Side-chain changes in a minibinder against MJ1027

A methionine on a helix of MJ1027, an uncharacterized protein from Methanocaldococcus jannaschii, lies at the heart of the target site, with phenylalanines beside it and charged residues around it. The 94-residue binder meets this surface mainly through two helices. All structures and binding outcomes here are computed, and none has been measured.

Target sequence: MLFMKYEGEIAIGPVHPTMLEPHRLRLFIEDEIIKEAELVIGVNYRGIELIMEGLPPEKISILSEKICGICSHIHVWCNVTVTERGCDIEVPERAEYIRAIVEELERLHSHMLLFGHAFEVLGFETMAFRAFMIREPIMQILGEITGGRAQYSCPIIGGIRPRCNIKESKIPALLERLEKFEENLKKLLERTVNDPMIMSRIKDVGVLDKKTAKKLHALGPTARGSGIHSDMRKMGQVPVYDNFEFEEIVFDDGDVFSRLAVRFYECFESVKIIRQGLKDLPNLDKRIYNPNYELKEFKPIDVYNEAQRGQVYYSYGLDENGRVRQVKIRTPTATNLACMEAILPGHHVSDAELIIASCDPCFTCTDRMIVVKENKI

Starting binder: STIKITVRVETNGKTTRFTYEFKHPRELLELLERLYELMYKYGAEKLTVTVETDSPELVELLAEQYELMLRRYGFKEVRITYEGNKLTIRAEKE

Here is the predicted structure of the unmutated complex.
């Protein structure tokens, strides 16, 4: 009897307009069991970093927004913060609150999109529809606040765009809509954990143990699902979050369930943050922009924030002509996908898409069929 | 399980009708984007959404979420009717 070995590739993330190649995950399969997994890095932030070199800092925000269609706000926020800190620009407190509110709305819709994708991969179509419908009110709120459902362009150097200011008269309705979202999210969670068919597919599957997660430098909910405490919002890196009461969500088992559960409970924490922010806004000064800033030369500084997928890092300086230099951008996607090399071996190929999805790659193109290539060694 | 959604929109005296039969739940995201554009960007005056499905739970979810949304976007007349496995939401701004 001849045993066949197969090699498959999964394209991860959309082709960025300035990049030609997505990430690829190569699977070496024998008798439907994954024997090896190899990450081939395709998306190259080096190319974006090079394009940003020598530009005015205002133009960097436009490019930063294009890095990720799902998490565009966090990239723009990190970018303006580098310039703001490097030039000692004071940002009005109201603007920082709204930046955080928009980011937590972005966290909500991103997590809901992941839940819908995970259910779709598992073949639970009704649950996928529920997740997408529960997500829709969040998208509507973002559209009303920012003018867009994606790539909102809310932060600008020194504040936020005037369009993104939240009128006090709108706050009661926003709070009511968040309460309804929270109710529906709770029902979705209950349906998930009380369904033995769903639980059998996600519990004790795709385990990333804490030791391996630390060794591979896992970030965000992927790391927090494996018992690692690491959240830039709790570590003093994003000062506006000191104004909000919320918990870092950590699970220890490192399975698909744990990675999803971290995200489910983070949604409840995001609702808490948004509610507190909205309730505080009427008591804040009305300014949303500092018009009186000056750009100055500065050596590269580091800025960290917590995207939905984990830590985002931006670093650059300004030269004497106000031009951006020494750009470095790091996101958690490549690091967290590298964990797949450690997780996937030993699993049935049918679990591959679920395990990959539970680490929340930058783009959900991973719902495409695994391309299996016969590889005769 | 199949889900069929028919949308009828009236804007500036013009009527547009389209139907979605979802083979994949992800296709719902396209519908939701299009409804947002029609209601928010293009000023829909009348909207009829008909949902045909064998999932009563999904019907309930759609009805709750869209009634609230439509009223917040200025639709004053919002009616929900049930005919067997068919949900119809009718909304008018005037």
């Amino acid at each position: 009897m001849l045993f066949m070995k197969y090699e498959g590739e999964i394209a991860i993330g959309p082709v960025h307009p300035t990049m030609l190649e997505p990430h690829r995950l190569r699977l070496f399969i024998e008798d439907e069991i994954i024997k090896e997994a190899e990450l081939v890095i395709g998306v190259n932030y080096r190319g974006i970093e090079l394009i940003m070199e020598g530009l005015p800092p205002e133009k960097i925000s436009i490019l930063s927004e294009k890095i990720c269609g799902i998490c565009s706000h966090i990239h723009v926020w990190c970018n303006v913060t580098v310039t703001e800190r490097g030039c000692d620009i004071e940002v009005p407190e109201r603007a920082e609150y709204i930046r955080a509110i928009v980011e937590e709305l972005e966290r909500l819709h991103s997590h809901m999109l992941l839940f819908g994708h995970a259910f779709e991969v598992l073949g639970f179509e009704t649950m996928a529809f529920r997740a997408f419908m529960i997500r829709e009110p969040i998208m509507q709120i973002l559209g009303e606040i920012t003018g867009g459902r994606a790539q909102y362009s809310c932060p600008i150097i020194g504040g936020i765009r005037p369009r993104c200011n939240i009128k006090e008269s709108k706050i009661p309705a926003l709070l009511e809509r968040l309460e309804k979202f929270e109710e529906n999210l709770k029902k979705l969670l209950e349906r998930t954990v009380n369904d033995p068919m769903i639980m059998s597919r996600i519990k004790d599957v795709g385990v990333l143990d804490k030791k391996t997660a630390k060794k591979l430098h896992a970030l965000g909910p992927t790391a927090r699902g494996s018992g690692i405490h690491s959240d830039m919002r709790k570590m003093g890196q994003v000062p506006v979050y000191d104004n909000f009461e919320f918990e870092e969500i950590v699970f220890d088992d490192g399975d698909v369930f744990s990675r999803l559960a971290v995200r489910f409970y983070e949604c409840f924490e995001s609702v808490k943050i948004i509610r507190q922010g909205l309730k505080d806004l009427p008591n804040l000064d009305k300014r949303i922009y500092n018009p009186n800033y000056e750009l100055k030369e500065f050596k590269p500084i580091d800025v960290y924030n917590e995207a939905q997928r984990g830590q985002v890092y931006y670093s650059y300086g300004l030269d004497e002509n106000g031009r951006v230099r020494q750009v470095k951008i790091r996101t958690p996607t490549a690091t967290n996908l590298a964990c797949m090399e450690a997780i996937l071996p030993g699993h049935h190929v049918s679990d591959a898409e679920l395990i990959i999805a539970s680490c929340d790659p930058c783009f959900t193109c991973t719902d495409r069929m695994i391309v299996v290539k016969e590889n005769k060694i | 399980s199949t889900i069929k959604i028919t949308v009828r929109v009236e804007t500036n005296g013009k009527t547009t009708r389209f139907t979605y039969e979802f083979k994949h739940p992800r296709e719902l995201l396209e519908l939701l984007e299009r409804l947002y554009e029609l209601m928010y960007k293009y000023g829909a005056e009348k909207l009829t959404v008909t949902v045909e499905t064998d999932s009563p739970e999904l019907v309930e979810l759609l009805a709750e979420q869209y009634e609230l949304m439509l009223r917040r976007y200025g639709f004053k007349e919002v009616r929900i009717t049930y005919e067997g496995n068919k949900l119809t939401i009718r909304a008018e701004k005037e």

Each round alters the reference, the best design so far, and is compared with it.

Round 1 changes L to Y at position 62 in binder helix 2, where leucine touches that methionine, target M133. The calculation strongly disfavors the change, and it is dropped. No reliable pose emerges, so contacts cannot explain the result.

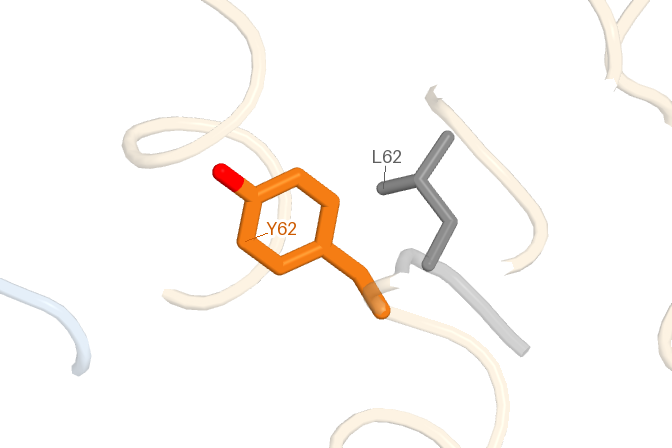
L to Y at position 62, with the old binder overlaid on the new pose: old side chain gray, new orange, and target residues (blue elsewhere) too distant to draw. In every panel, a dashed line is a polar contact in that particular model; a bond that most other predictions lack is treated as absent in the text.

Round 2 changes Y to D at position 36 in helix 1 and L to F at position 62; the old residues touch target R149 and M133, respectively. The pair is predicted to be helpful and enters the reference. D36 takes over binder E33's salt bridge to R149, despite lying near target E136, while F62 stays against M133. Neither change can be credited alone, but the acceptance of phenylalanine suggests that tyrosine's hydroxyl is the difficulty at 62.

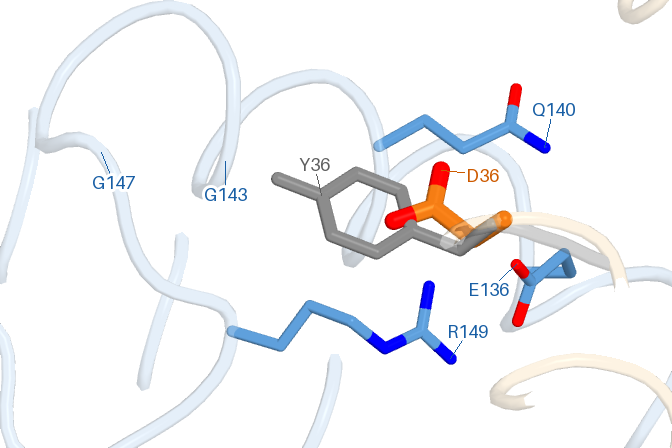
Y to D at position 36, with target E136, Q140 and R149.

Round 3 changes P to S at position 25 in helix 1, where proline nestles among target E120, E125, A128, F129 and F132. The modelled interaction gets much weaker, so proline stays. The variant cannot be placed with confidence; serine may lack the rigidity and nonpolar surface this niche needs.

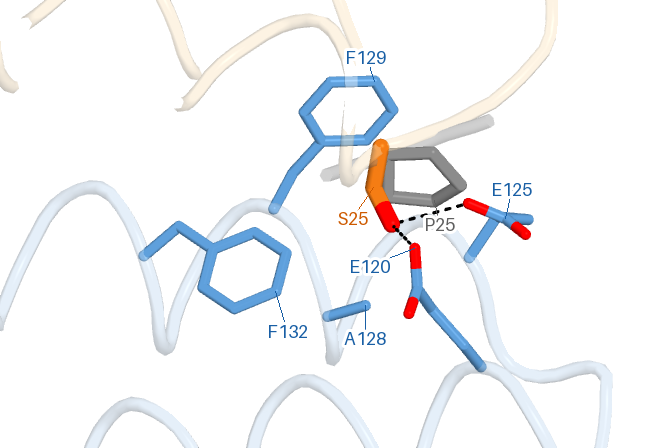
P to S at position 25, with target E120, F129 and F132.

Round 4 changes D to E at position 36, where aspartate pairs with target R149 near E136. The change is predicted to be harmful and is set aside. Glutamate keeps the salt bridge and avoids the like-charge approach, so the contacts offer no clear explanation, though a longer chain may cost more to immobilize.

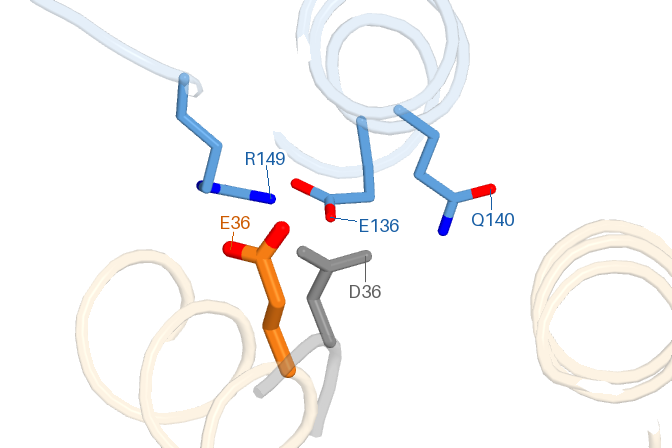
D to E at position 36, with target E136, Q140 and R149.

Round 5 changes I to V at position 3 in strand 1, which rests on target F129. This is predicted to be harmless, but brings no gain, and the reference stands. Valine makes no lasting target contact, suggesting that this one is dispensable.

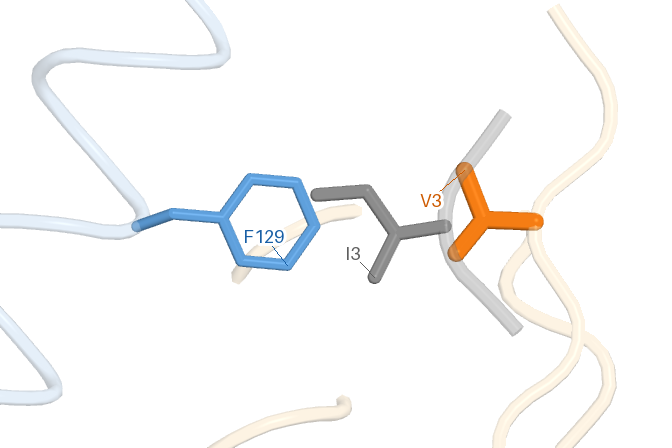
I to V at position 3, with target F129.

Round 6 changes M to I at position 69 in helix 2, where methionine lies against target Q140. The modelled interaction gets much stronger, and I69 is carried forward. It packs against target E136 and makes a backbone-mediated hydrogen bond with Q140. The shorter, branched side chain may let the helices settle together more snugly.

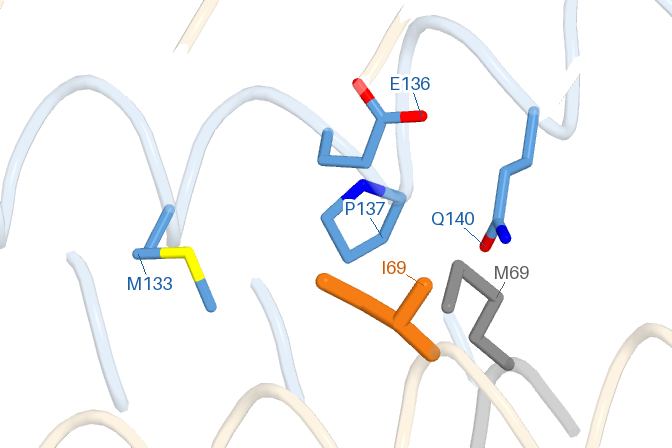
M to I at position 69, with target M133, E136, P137 and Q140.

Round 7 changes E to W at position 57 in helix 2, where glutamate only grazes target T126 and R130. The calculation has no clear preference, so E57 stays. Tryptophan reaches target R130, I134, K187 and L188, but the binder shifts and its D36 loses the salt bridge, perhaps cancelling the added packing.

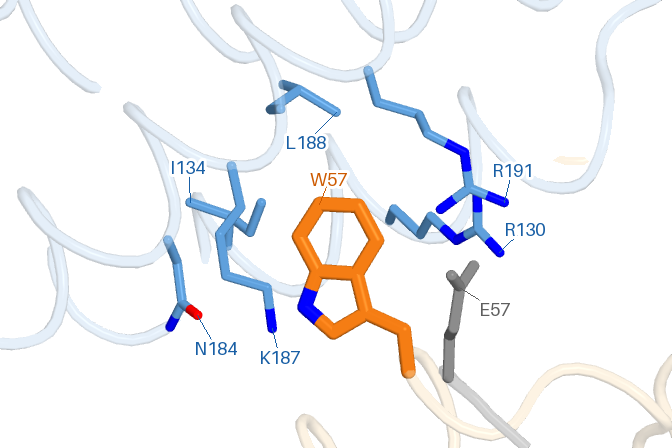
E to W at position 57, with the old binder overlaid on the new pose and target R130, I134, K187 and L188.

Round 8 changes R to E at position 72 in helix 2, where arginine touches target Q140 and the similarly charged R177. The reversal is predicted to be neutral and is not kept. Glutamate forms a salt bridge with R177 but approaches target E144, apparently trading one repulsion for another.

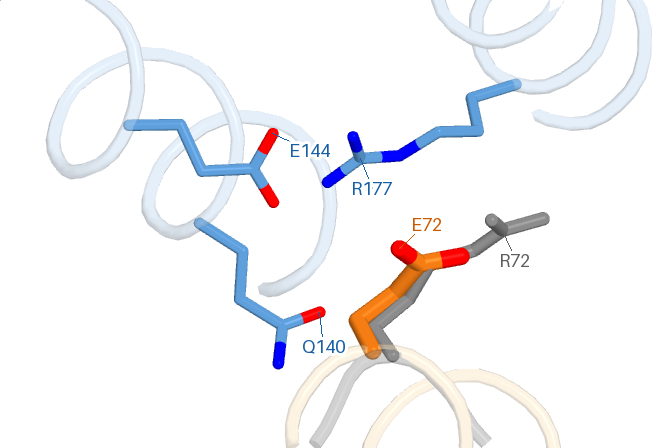
R to E at position 72, with target Q140, E144 and R177.

Round 9 changes L to H at position 32 in helix 1, where leucine contacts target M133 and E136. The calculation strongly favors histidine, which joins the reference. It keeps the same partners, while binder E33 regains its salt bridge to target R149, binder L28 reaches target F132, and binder D36 no longer crowds E136. A polar ring may suit this boundary between nonpolar and charged surface better than leucine does.

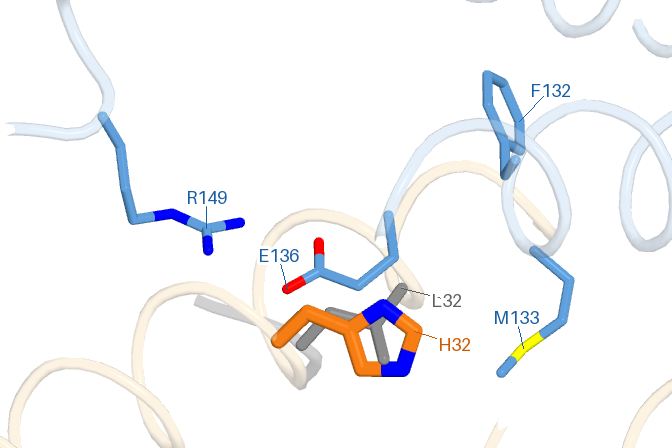
L to H at position 32, with target F132, M133, E136 and R149.

Round 10 changes R to M at position 26 in helix 1, where arginine forms a salt bridge with target E120, hydrogen-bonds to H117 and touches F132. The modelled interaction gets weaker, and R26 is retained. Methionine packs against target H117, F132 and C365 and preserves a backbone hydrogen bond with E120, but this probably cannot replace arginine's polar bonds.

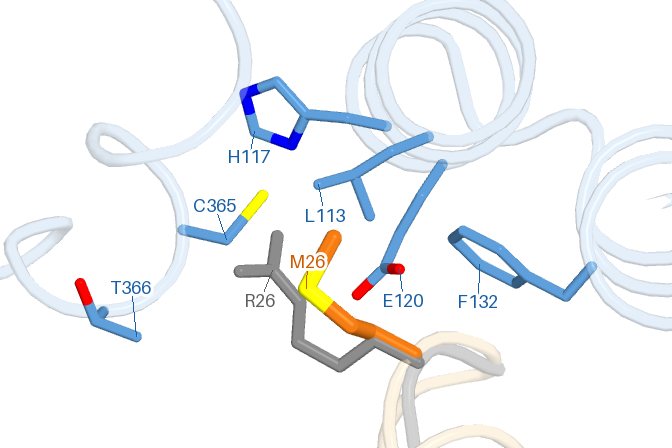
R to M at position 26, with target H117, E120, F132 and C365.

Round 11 changes Q to V at position 65 in helix 2, which touches target M133. The prediction hardly moves, and the reference stands. Valine adds contact with target P137, possibly offset by the loss of binder E33's salt bridge.

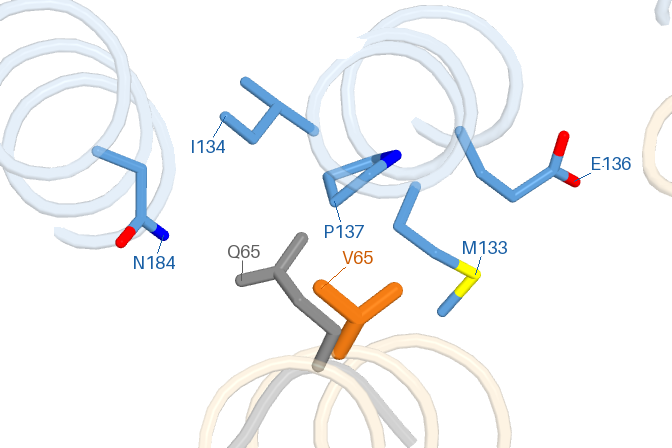
Q to V at position 65, with target M133 and P137.

Round 12 changes L to F at position 68 in helix 2, where leucine leans on target K180. The change is predicted to be harmless but no improvement, so leucine stays. The ring also covers target P137 and R177, suggesting that extra coverage here is worth little.

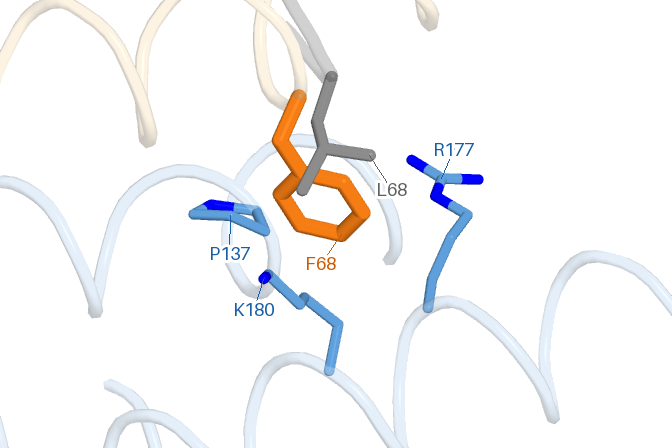
L to F at position 68, with target P137, R177 and K180.

Round 13 changes L to W at position 68, again replacing the leucine beside target K180. The modelled interaction is about as strong as before, and the reference is unchanged. Tryptophan meets target E176, R177 and K180, whose flexible, charged side chains may offer no real pocket for either ring.

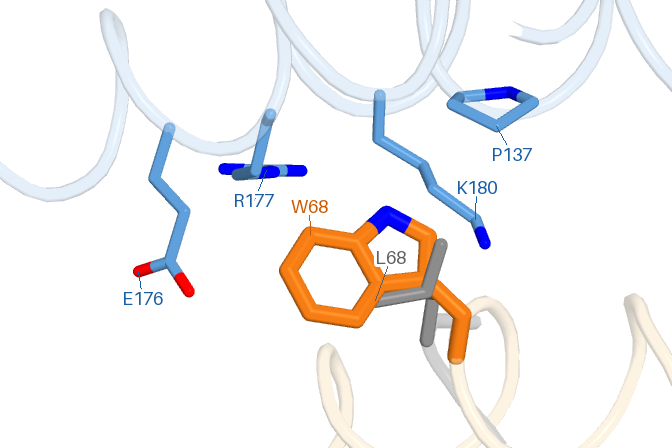
L to W at position 68, with target E176, R177 and K180.

Round 14 changes L to Y at position 61 and Y to W at position 66, both in helix 2. L61 touches target R130, M133 and I134, and Y66 touches M133. The pair is predicted to be very harmful and is dropped. Both new rings reach M133, but Y61 loses I134, binder L58 loses target F129, and binder E33 loses its salt bridge. Added bulk may disturb the seating, though neither change can be blamed alone.

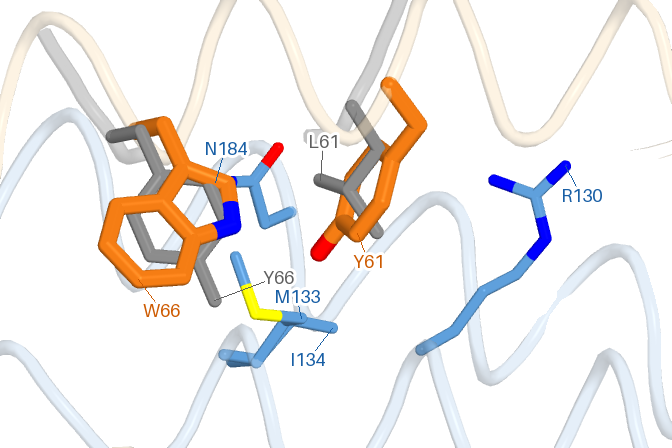
L to Y at position 61 and Y to W at position 66, with target R130, M133 and I134.

The best design overall comes from round 9 and carries H32, D36, F62 and I69. The calculation favors it by a large margin over the start, and its interface is predicted with confidence.

Final binder: STIKITVRVETNGKTTRFTYEFKHPRELLELHERLDELMYKYGAEKLTVTVETDSPELVELFAEQYELILRRYGFKEVRITYEGNKLTIRAEKE

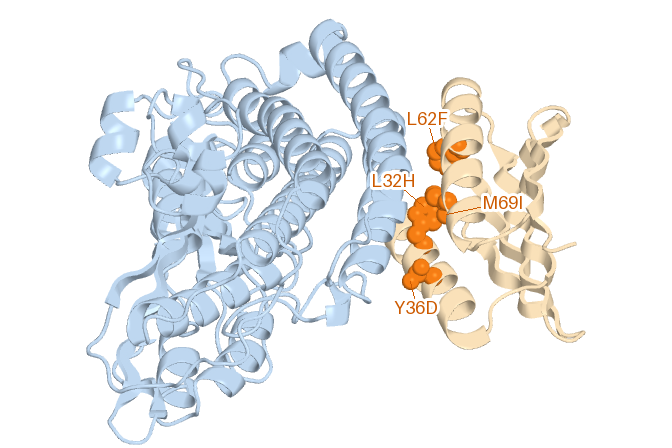
The final complex, with the target pale blue, the binder pale orange and side chains that differ from the start as orange spheres.

The predictions favor a binder that covers target F129, F132 and M133 with closely fitting, largely nonpolar side chains: proline at 25, leucines at 28, 29, 58 and 61, phenylalanine at 62 and tyrosine at 66. The largest predicted gains come beside target E136, from histidine at 32 and isoleucine at 69. Around this core, the favored design pairs its R26 with target E120, and its E33 and D36 with target R149.

The calculation argues against serine at binder position 25, methionine at 26, glutamate at 36, tyrosine at 62, and enlarging 61 and 66 together. Aromatic rings at 57 or 68 and charge reversal at 72 add interactions without predicted benefit, so fit around the core appears to matter more than extra contact at the edges.